The target is general stress protein CsbD from Reyranella.

Target sequence: MATQDQAANARKLLQQDIHVKWNKFSEQEVGAIKSNDDLVVQLVAKYGLAKDAAQRDADALLKGRSL

Starting nanobody, numbered sequentially along the chain: QVQLVESGGGLVQAGDSLRLSCAASGRTSSLVNMAWFRQAPGKEREFVAAILLVYGNTYYADSVRGRFTISKDNAKNTVNLRMNSLKSEDTAIYYCAARVPGSGADGFSAEAYSYWGQGTQVTVSS

Backbone model:
């Protein structure tokens, strides 16, 4: 129970960071991002970034946290 | 960039209620959380409550759960702390704080918060 609550809290904090950092995503779109790799894919698609730039931007925000 | 101004502190009796407010101004669209921390004389600043500004989820320290309520008013860019059943142990300076994306993984540690108000004193007498 406590571990489940901690994981859910961490995911919500990370999802907030993503939503505020990249406001072209809707809340629903952020909730649908499946993994750190998927975030990179979605950044390329939504923002037109080169893949390596999307990876660097994602890594900088994620700071080792996992979706 | 972002300024936070607390209000509502004061001297009250044990058992009383008190409502603190925190007004945020400036580039508030960059904020992801707002929270209250408190610091009693000779003690470390401790987490009291937080609210996620996008999703609305609320979190409380065990010492205040069931007595304190954090809420937000998006139209006024304010966050409120309603404090019921106050105890002498709640005596402290209460600080409003705000977190930006990517600052710290732990949204409940003071180190994760980038902006701080000047604090408002709450004193609970017996």
């Amino acid at each position: 129970m406590a571990t489940q609550d901690q994981a859910a809290n961490a995911r919500k904090l990370l999802q907030q960071d993503i939503h505020v950092k990249w406001n072209k995503f809707s809340e629903q779109e952020v909730g649908a991002i499946k993994s750190n790799d998927d975030l990179v894919v979605q950044l390329v698609a939504k923002y037109g970034l080169a893949k390596d730039a999307a990876q660097r931007d994602a890594d900088a925000l994620l700071k080792g946290r996992s979706l | 960039q972002v300024q936070l101004v607390e209000s509502g502190g004061g001297l009250v009796q044990a058992g009383d209620s008190l409502r603190l407010s925190c007004a945020a101004s400036g580039r508030t669209s960059s904020l992801v959380n707002m929270a209250w921390f408190r610091q009693a004389p000779g003690k470390e600043r401790e987490f009291v409550a937080a609210i996620l500004l996008v999703y609305g989820n609320t979190y409380y320290a065990d010492s205040v759960r069931g007595r304190f309520t954090i809420s937000k008013d998006n139209a006024k860019n304010t966050v409120n702390l309603r404090m019921n059943s106050l105890k002498s142990e709640d005596t402290a300076i209460y600080y409003c704080a705000a977190r930006v994306p990517g600052s710290g993984a732990d949204g409940f540690s003071a180190e994760a918060y980038s902006y701080w108000g000047q604090g408002t004193q709450v004193t609970v007498s017996s």

All structures and binding effects here are computed, and only experiments could confirm them.

How does Asn57Asp+Asp106Gly affect the nanobody's affinity for the target?

Prediction: Affinity decreases. Binder Asn57 in CDR2 only grazes target Lys12, and binder Asp106 in CDR3 has no steady partner. The variant cannot be placed reliably, and these sparse contacts do not explain why. The starting design remains the running best.

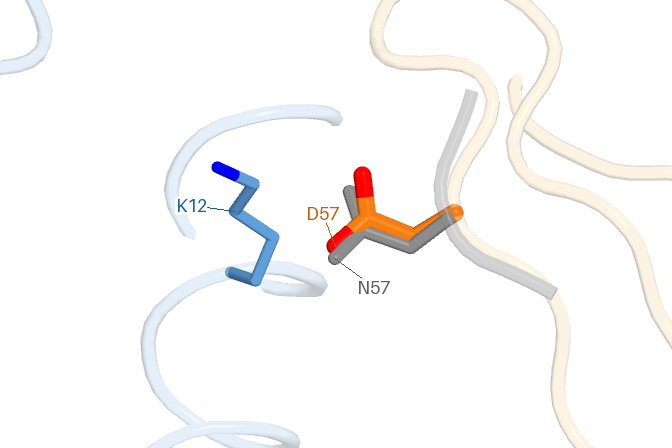
Asn57Asp near target Lys12, with the old side chain gray, the new one orange and target residues blue. These views use one predicted model apiece and draw its polar contacts as dashes; the description keeps to bonds found in a majority of the models.

Is Ser30Lys a gain, a loss or neutral for binding?

Prediction: Neutral. Serine and lysine at this CDR1 position both just brush target Val20, so the added length and charge apparently find no use. The substitution is dropped.

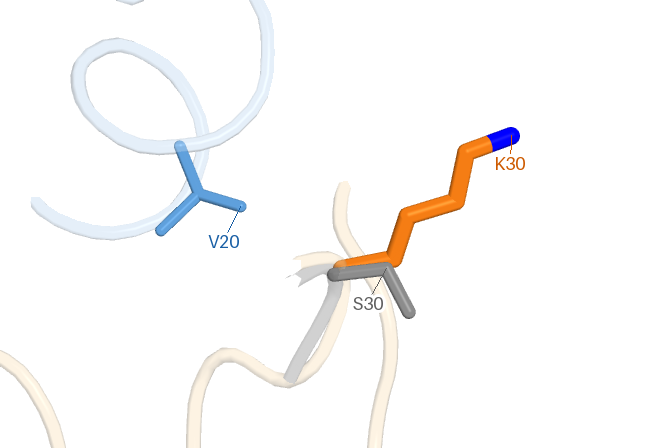
Ser30Lys beside target Val20.

Does Val32Asn+Gly107Thr improve, impair or maintain binding?

Prediction: Likely improves it greatly. In CDR1, Asn32 keeps valine's backbone hydrogen bond to target Gln16 and trades packing on Gln16 and Val20 for a hydrogen bond to target Asp17. In CDR3, where glycine only grazed target Leu13, Thr107 packs against Leu13 and Asn9 and bonds to Asn9 through both backbone and side chain.

Both small polar side chains seem well matched to this polar helical surface, though their shares cannot be separated. The pair becomes the running best.

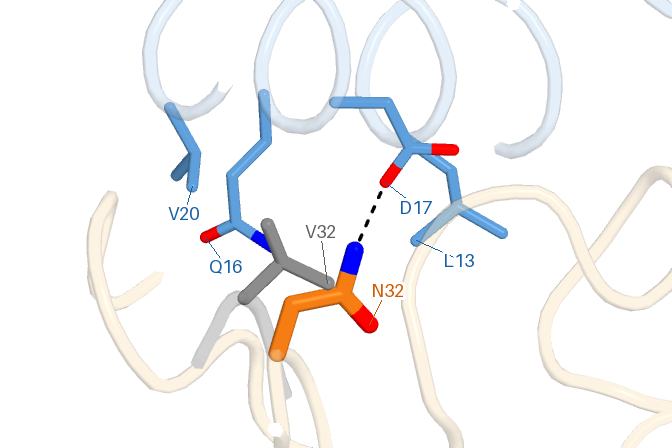
Val32Asn among target Leu13, Gln16, Asp17 and Val20.

What does Asn57Asp+Gly102Ser do to target engagement?

Prediction: Probably much weaker engagement. Binder Asp57 adds a salt bridge to the existing packing on target Lys12, but Ser102 in CDR3 loses glycine's backbone hydrogen bond to target Asp17. Binder Asp106 also lets go of target Gln6 and Ala10. The new charge pair apparently cannot offset these losses, and neither substitution is kept.

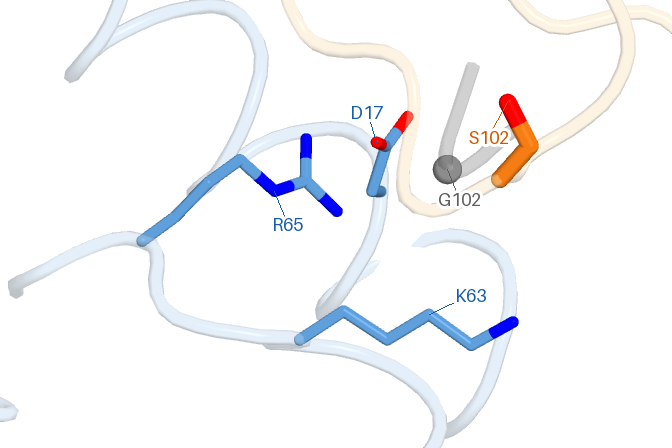
Gly102Ser near target Asp17, Lys63 and Arg65.

What is the effect of Asn33Ala+Asp106Gly on affinity?

Prediction: Affinity increases. Binder position 33 in CDR1 barely reaches target Leu13 either way. Gly106 gives up aspartate's hydrogen bond to target Gln6 and its packing on Ala10, while binder Asn32 settles against target Leu13 and binder Arg99 loses its salt bridge to target Asp17. Smaller side chains may let the loops fit better, but the contacts do not clearly explain the result. This is the new running best.

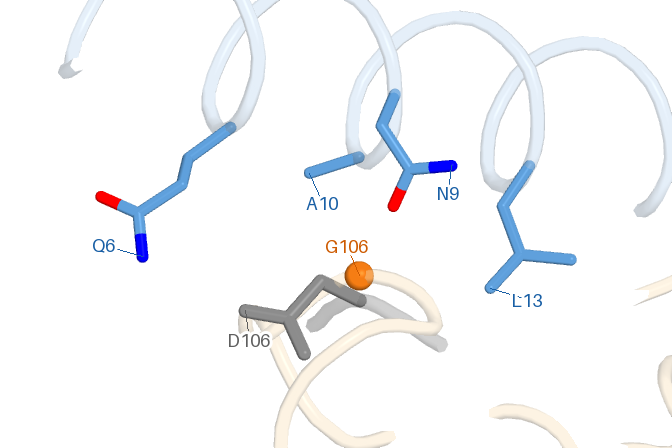
Asp106Gly beside target Gln6, Asn9, Ala10 and Leu13.

Would Tyr55Met+Ala105Val count as a gain, a loss or neutral?

Prediction: A large loss. Binder Tyr55 in CDR2 lies across target Lys12, Gln15, Gln16, His19 and Glu27, and hydrogen-bonds to the Gln15 backbone. Methionine loses that bond and the Lys12 contact, probably because it has neither a hydroxyl nor a broad ring. Val105 in CDR3 adds only a faint touch on target Leu13. The pair is discarded.

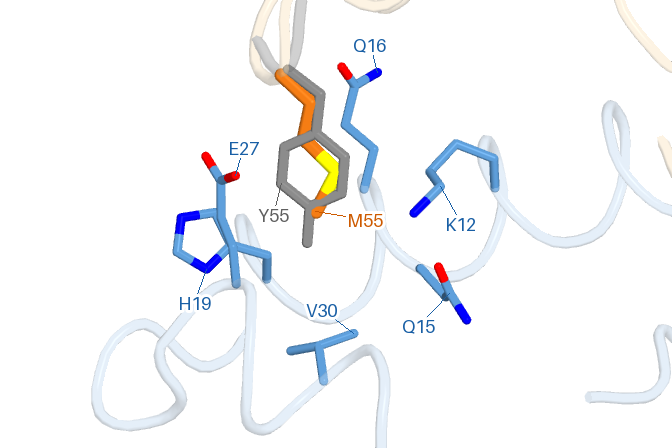
Tyr55Met among target Lys12, Gln15, Gln16, His19, Glu27 and Val30.

Is binding improved, impaired or maintained by Phe108Asn?

Prediction: Likely much impaired. Binder Phe108 in CDR3 rests on target Gln6 and Asn9, whereas asparagine scarcely reaches Asn9. Neighboring Thr107 also loses its backbone bond and packing there, suggesting that the ring steadies this stretch of the loop. Phe108 stays.

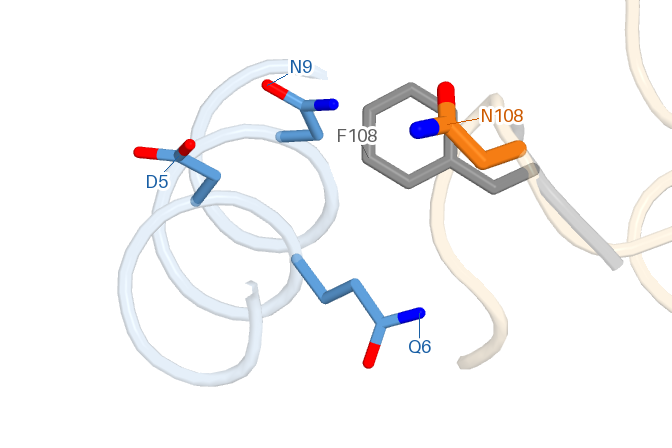
Phe108Asn near target Asp5, Gln6 and Asn9.

What follows for target engagement from Asn32Met+Gly106His?

Prediction: Probably far weaker engagement, with no dependable pose. Methionine cannot reproduce binder Asn32's side-chain bond to target Asp17, and histidine adds bulk where binder Gly106 lies near target Asn9, Ala10 and Leu13. Either could be responsible, and both are dropped.

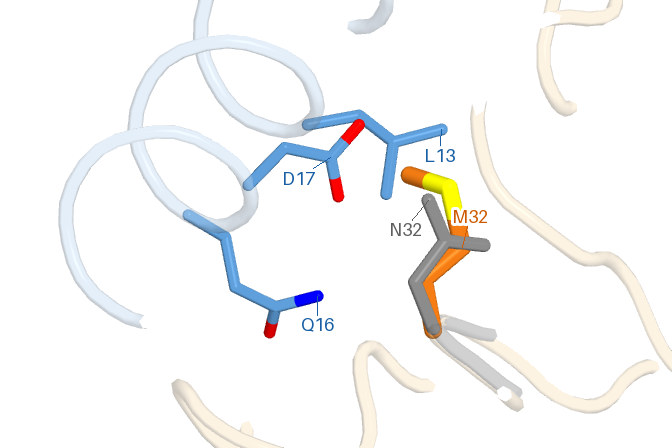
Asn32Met laid onto the earlier design's pose, with target Leu13, Gln16 and Asp17.

How does affinity respond to Leu52Asp+Phe108Gln?

Prediction: Affinity decreases sharply, and the model finds no convincing complex. Binder Leu52 in CDR2 normally packs against target Lys12 and Leu13, a largely nonpolar patch that probably suits aspartate poorly. Glutamine also removes the ring resting on target Gln6 and Asn9. The running best is unchanged.

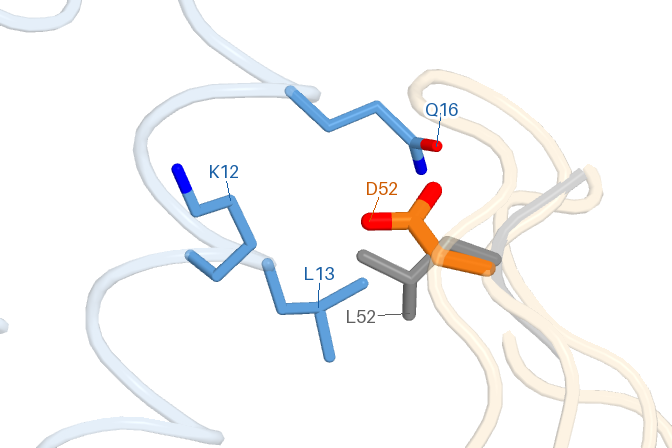
Leu52Asp laid onto the earlier design's pose, with target Lys12, Leu13 and Gln16.

Should Asn32Phe be labelled gain, loss or neutral?

Prediction: A large loss, leaving the pose uncertain. Binder Asn32 fits against target Leu13 while bonding to Gln16 and Asp17. Phenylalanine is probably too bulky for this spot and offers the aspartate no hydrogen-bond donor. Asn32 is retained.

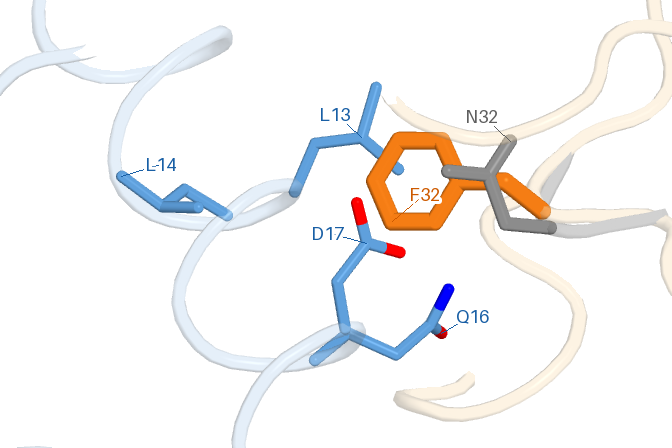
Asn32Phe laid onto the earlier design's pose, with target Leu13, Leu14, Gln16 and Asp17.

Will Leu53Phe+Tyr59Arg improve, impair or maintain binding?

Prediction: Likely impairs it severely. In CDR2, Leu53 hardly meets target Gln16, while Tyr59 leans on target Asn9. No reliable pose emerges, so the cause is unclear, though a larger residue at 53 might distort the loop and arginine might be repelled by target Lys12. Neither is kept.

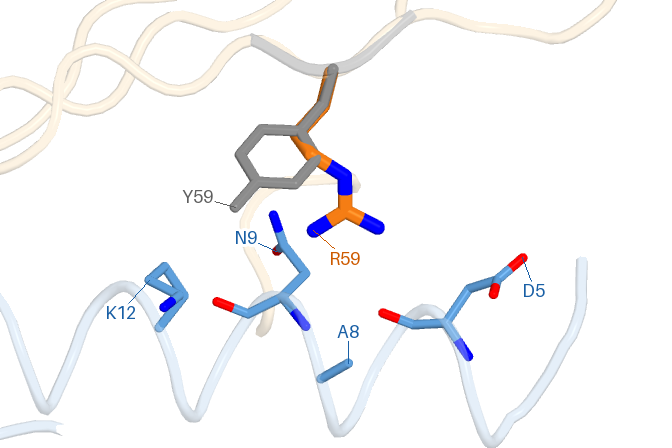
Tyr59Arg laid onto the earlier design's pose, with target Asp5, Ala8, Asn9 and Lys12.

What does Phe108Tyr mean for target engagement?

Prediction: Probably no change in engagement. Tyrosine preserves the packing on target Gln6 and Asn9 and adds packing and a hydrogen bond with target Asp5. The shared ring seems to be what matters, perhaps because an exposed hydroxyl bonds equally well to water. The running best keeps Phe108.

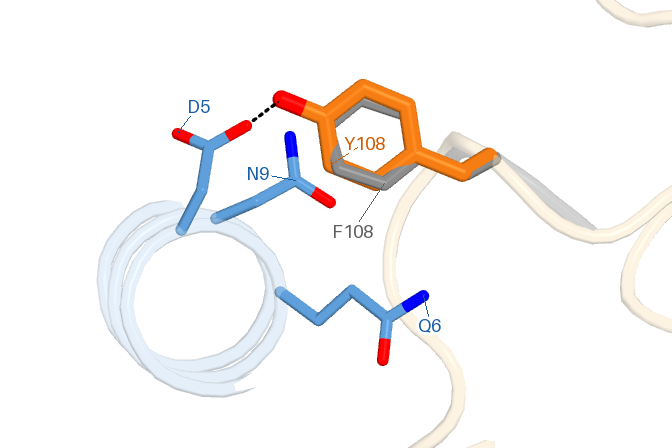
Phe108Tyr beside target Asp5, Gln6 and Asn9.

What happens to affinity with Tyr59Gln+Phe108Ser?

Prediction: Affinity decreases. Binder Gln59 keeps tyrosine's packing on target Asn9 and adds a hydrogen bond, but Ser108 makes no lasting contact. The pose shifts, and binder Val54 and Tyr55 come away from target Val20 and Lys12, respectively. Losing the ring at 108 is a plausible cause, given the result with asparagine. The pair is set aside.

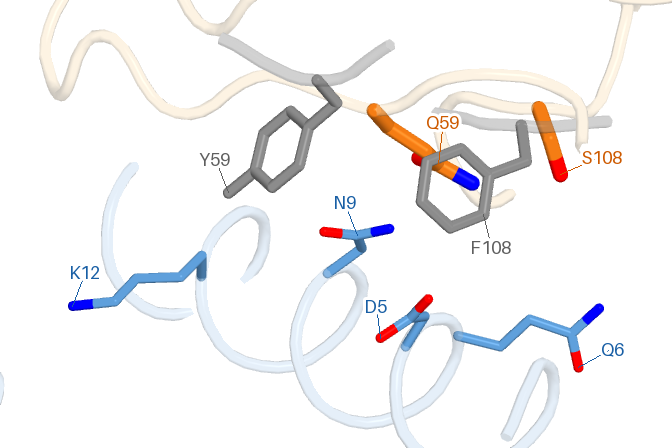
Tyr59Gln+Phe108Ser near target Asp5, Gln6, Asn9 and Lys12.

Is Thr107Ile a gain, a loss or neutral?

Prediction: A large loss. Isoleucine packs against target Leu13 but gives up all of threonine's hydrogen bonding and packing with target Asn9. Binder Phe108 also leaves target Gln6. Both side chains are branched, so threonine's hydroxyl and smaller size probably make the difference. Thr107 stays.

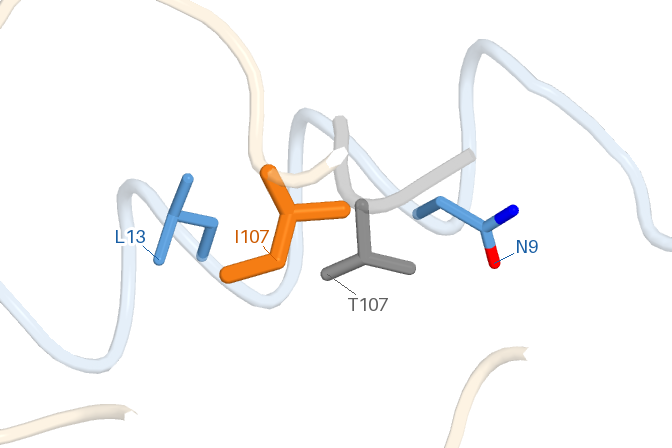
Thr107Ile with target Asn9 and Leu13.

Does binding improve, suffer or hold with Tyr55Arg+Pro101Ser?

Prediction: It likely suffers greatly, and no trustworthy pose remains. Arginine replaces the binder's broad tyrosine ring with a flexible positive side chain near target Lys12. Serine removes the proline that rests on target Asp17 and may stiffen CDR3. Their effects cannot be separated, and neither goes forward.

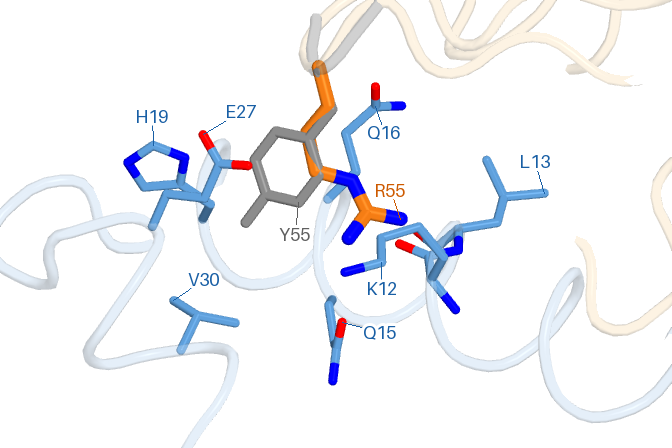
Tyr55Arg laid onto the earlier design's pose, with target Lys12, Gln15, Gln16, His19 and Glu27.

How would Tyr55Gly+Asn57Ile alter target engagement?

Prediction: Probably much weaker engagement, without a settled pose. Glycine strips away the binder side chain that spans target Lys12, Gln15, Gln16, His19 and Glu27. Isoleucine puts a branched, nonpolar group where binder Asn57 meets Lys12. Both may unsettle CDR2, and the running best stands.

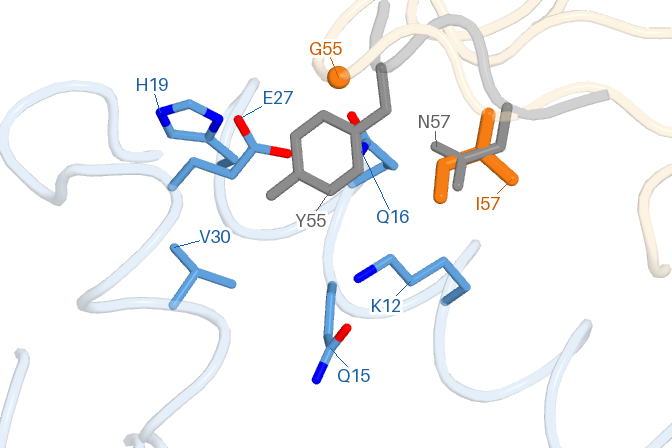
Tyr55Gly+Asn57Ile near target Lys12, Gln15, Gln16, His19 and Glu27.

What effect does Gly102Ser alone have on affinity?

Prediction: Affinity increases. In the running best, binder Gly102 only skims target Lys63 and Arg65, while serine makes a backbone hydrogen bond to Arg65, perhaps by steadying CDR3 beside this target loop. When tried earlier, it came with Asn57Asp and cost a bond to target Asp17 that glycine no longer makes. Either difference could explain the contrast. Ser102 joins the running best.

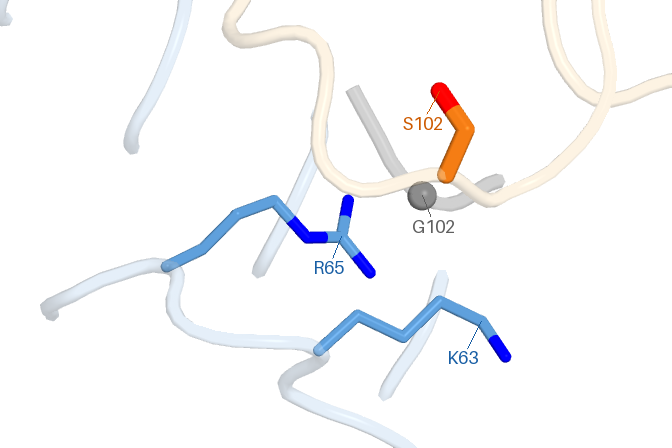
Gly102Ser beside target Lys63 and Arg65.

Gain, loss or neutral: which describes Leu52Asn+Gly106Leu?

Prediction: A large loss, with no reliable placement. Asparagine replaces binder Leu52's nonpolar packing on target Lys12 and Leu13, while leucine at 106 may crowd target Asn9, Ala10 and Leu13. Neither is tested alone, and both are dropped.

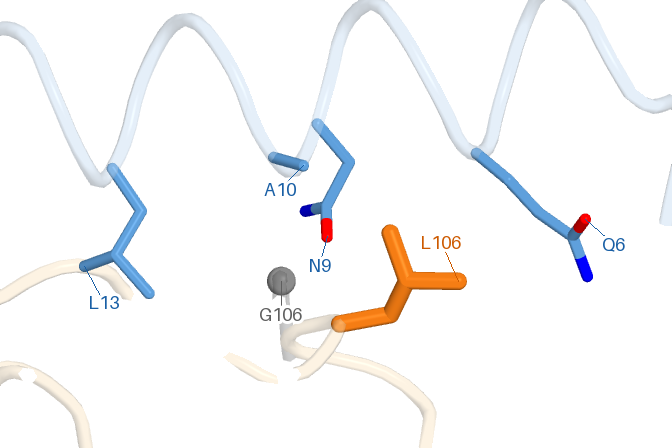
Gly106Leu laid onto the earlier design's pose, with target Gln6, Asn9, Ala10 and Leu13.

Is Tyr55Phe+Pro101Arg likely to improve, impair or maintain binding?

Prediction: Likely impairs it greatly. Binder Phe55 keeps tyrosine's packing but cannot bond to the target Gln15 backbone. Arg101 touches target Asp17 and Val20 without forming a salt bridge, and binder Ser102 loses its bond to target Arg65. The missing hydroxyl, a looser CDR3 or both may be responsible. The pair is not kept.

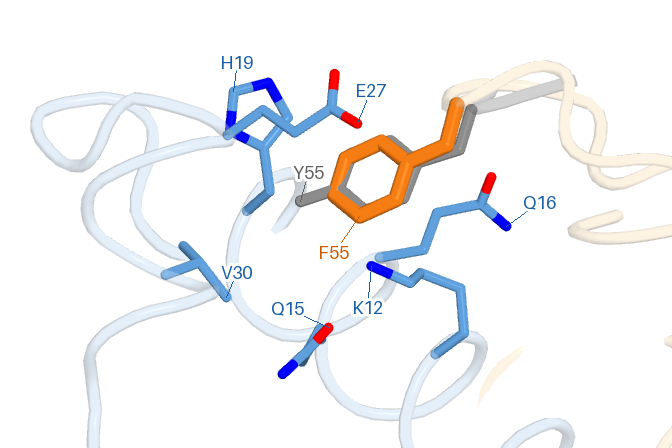
Tyr55Phe among target Lys12, Gln15, Gln16, His19, Glu27 and Val30.

The overall best design carries Val32Asn+Asn33Ala+Gly102Ser+Asp106Gly+Gly107Thr. It has a confidently modelled interface and is predicted to bind far better than the start.

Final sequence: QVQLVESGGGLVQAGDSLRLSCAASGRTSSLNAMAWFRQAPGKEREFVAAILLVYGNTYYADSVRGRFTISKDNAKNTVNLRMNSLKSEDTAIYYCAARVPSSGAGTFSAEAYSYWGQGTQVTVSS

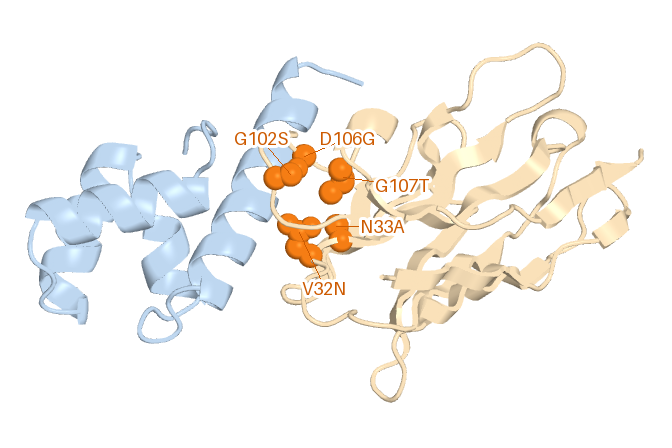
The final complex, with the target pale blue, the binder pale orange and side chains that differ from the start as orange spheres.

What does this target want from a binder?

The predictions favor compact hydrogen-bonding side chains along the target's helix: binder Asn32 for target Asp17, and binder Thr107 for target Asn9. They favor an aromatic ring, phenylalanine or tyrosine, at binder position 108 over target Gln6 and Asn9. In this design, binder Ser102 adds a useful backbone bond to target Arg65.

Paired substitutions give less certain support to binder Tyr55, with both ring and hydroxyl, around target Gln15 and Gln16. The same holds for nonpolar Leu52 against target Leu13, Pro101 against target Asp17, and small residues at binder positions 33 and 106.

The predictions argue against bulky nonpolar residues at 32, isoleucine at 107 and small polar residues at 108. They also discourage giving up established contacts for a new salt bridge or hydrogen bond.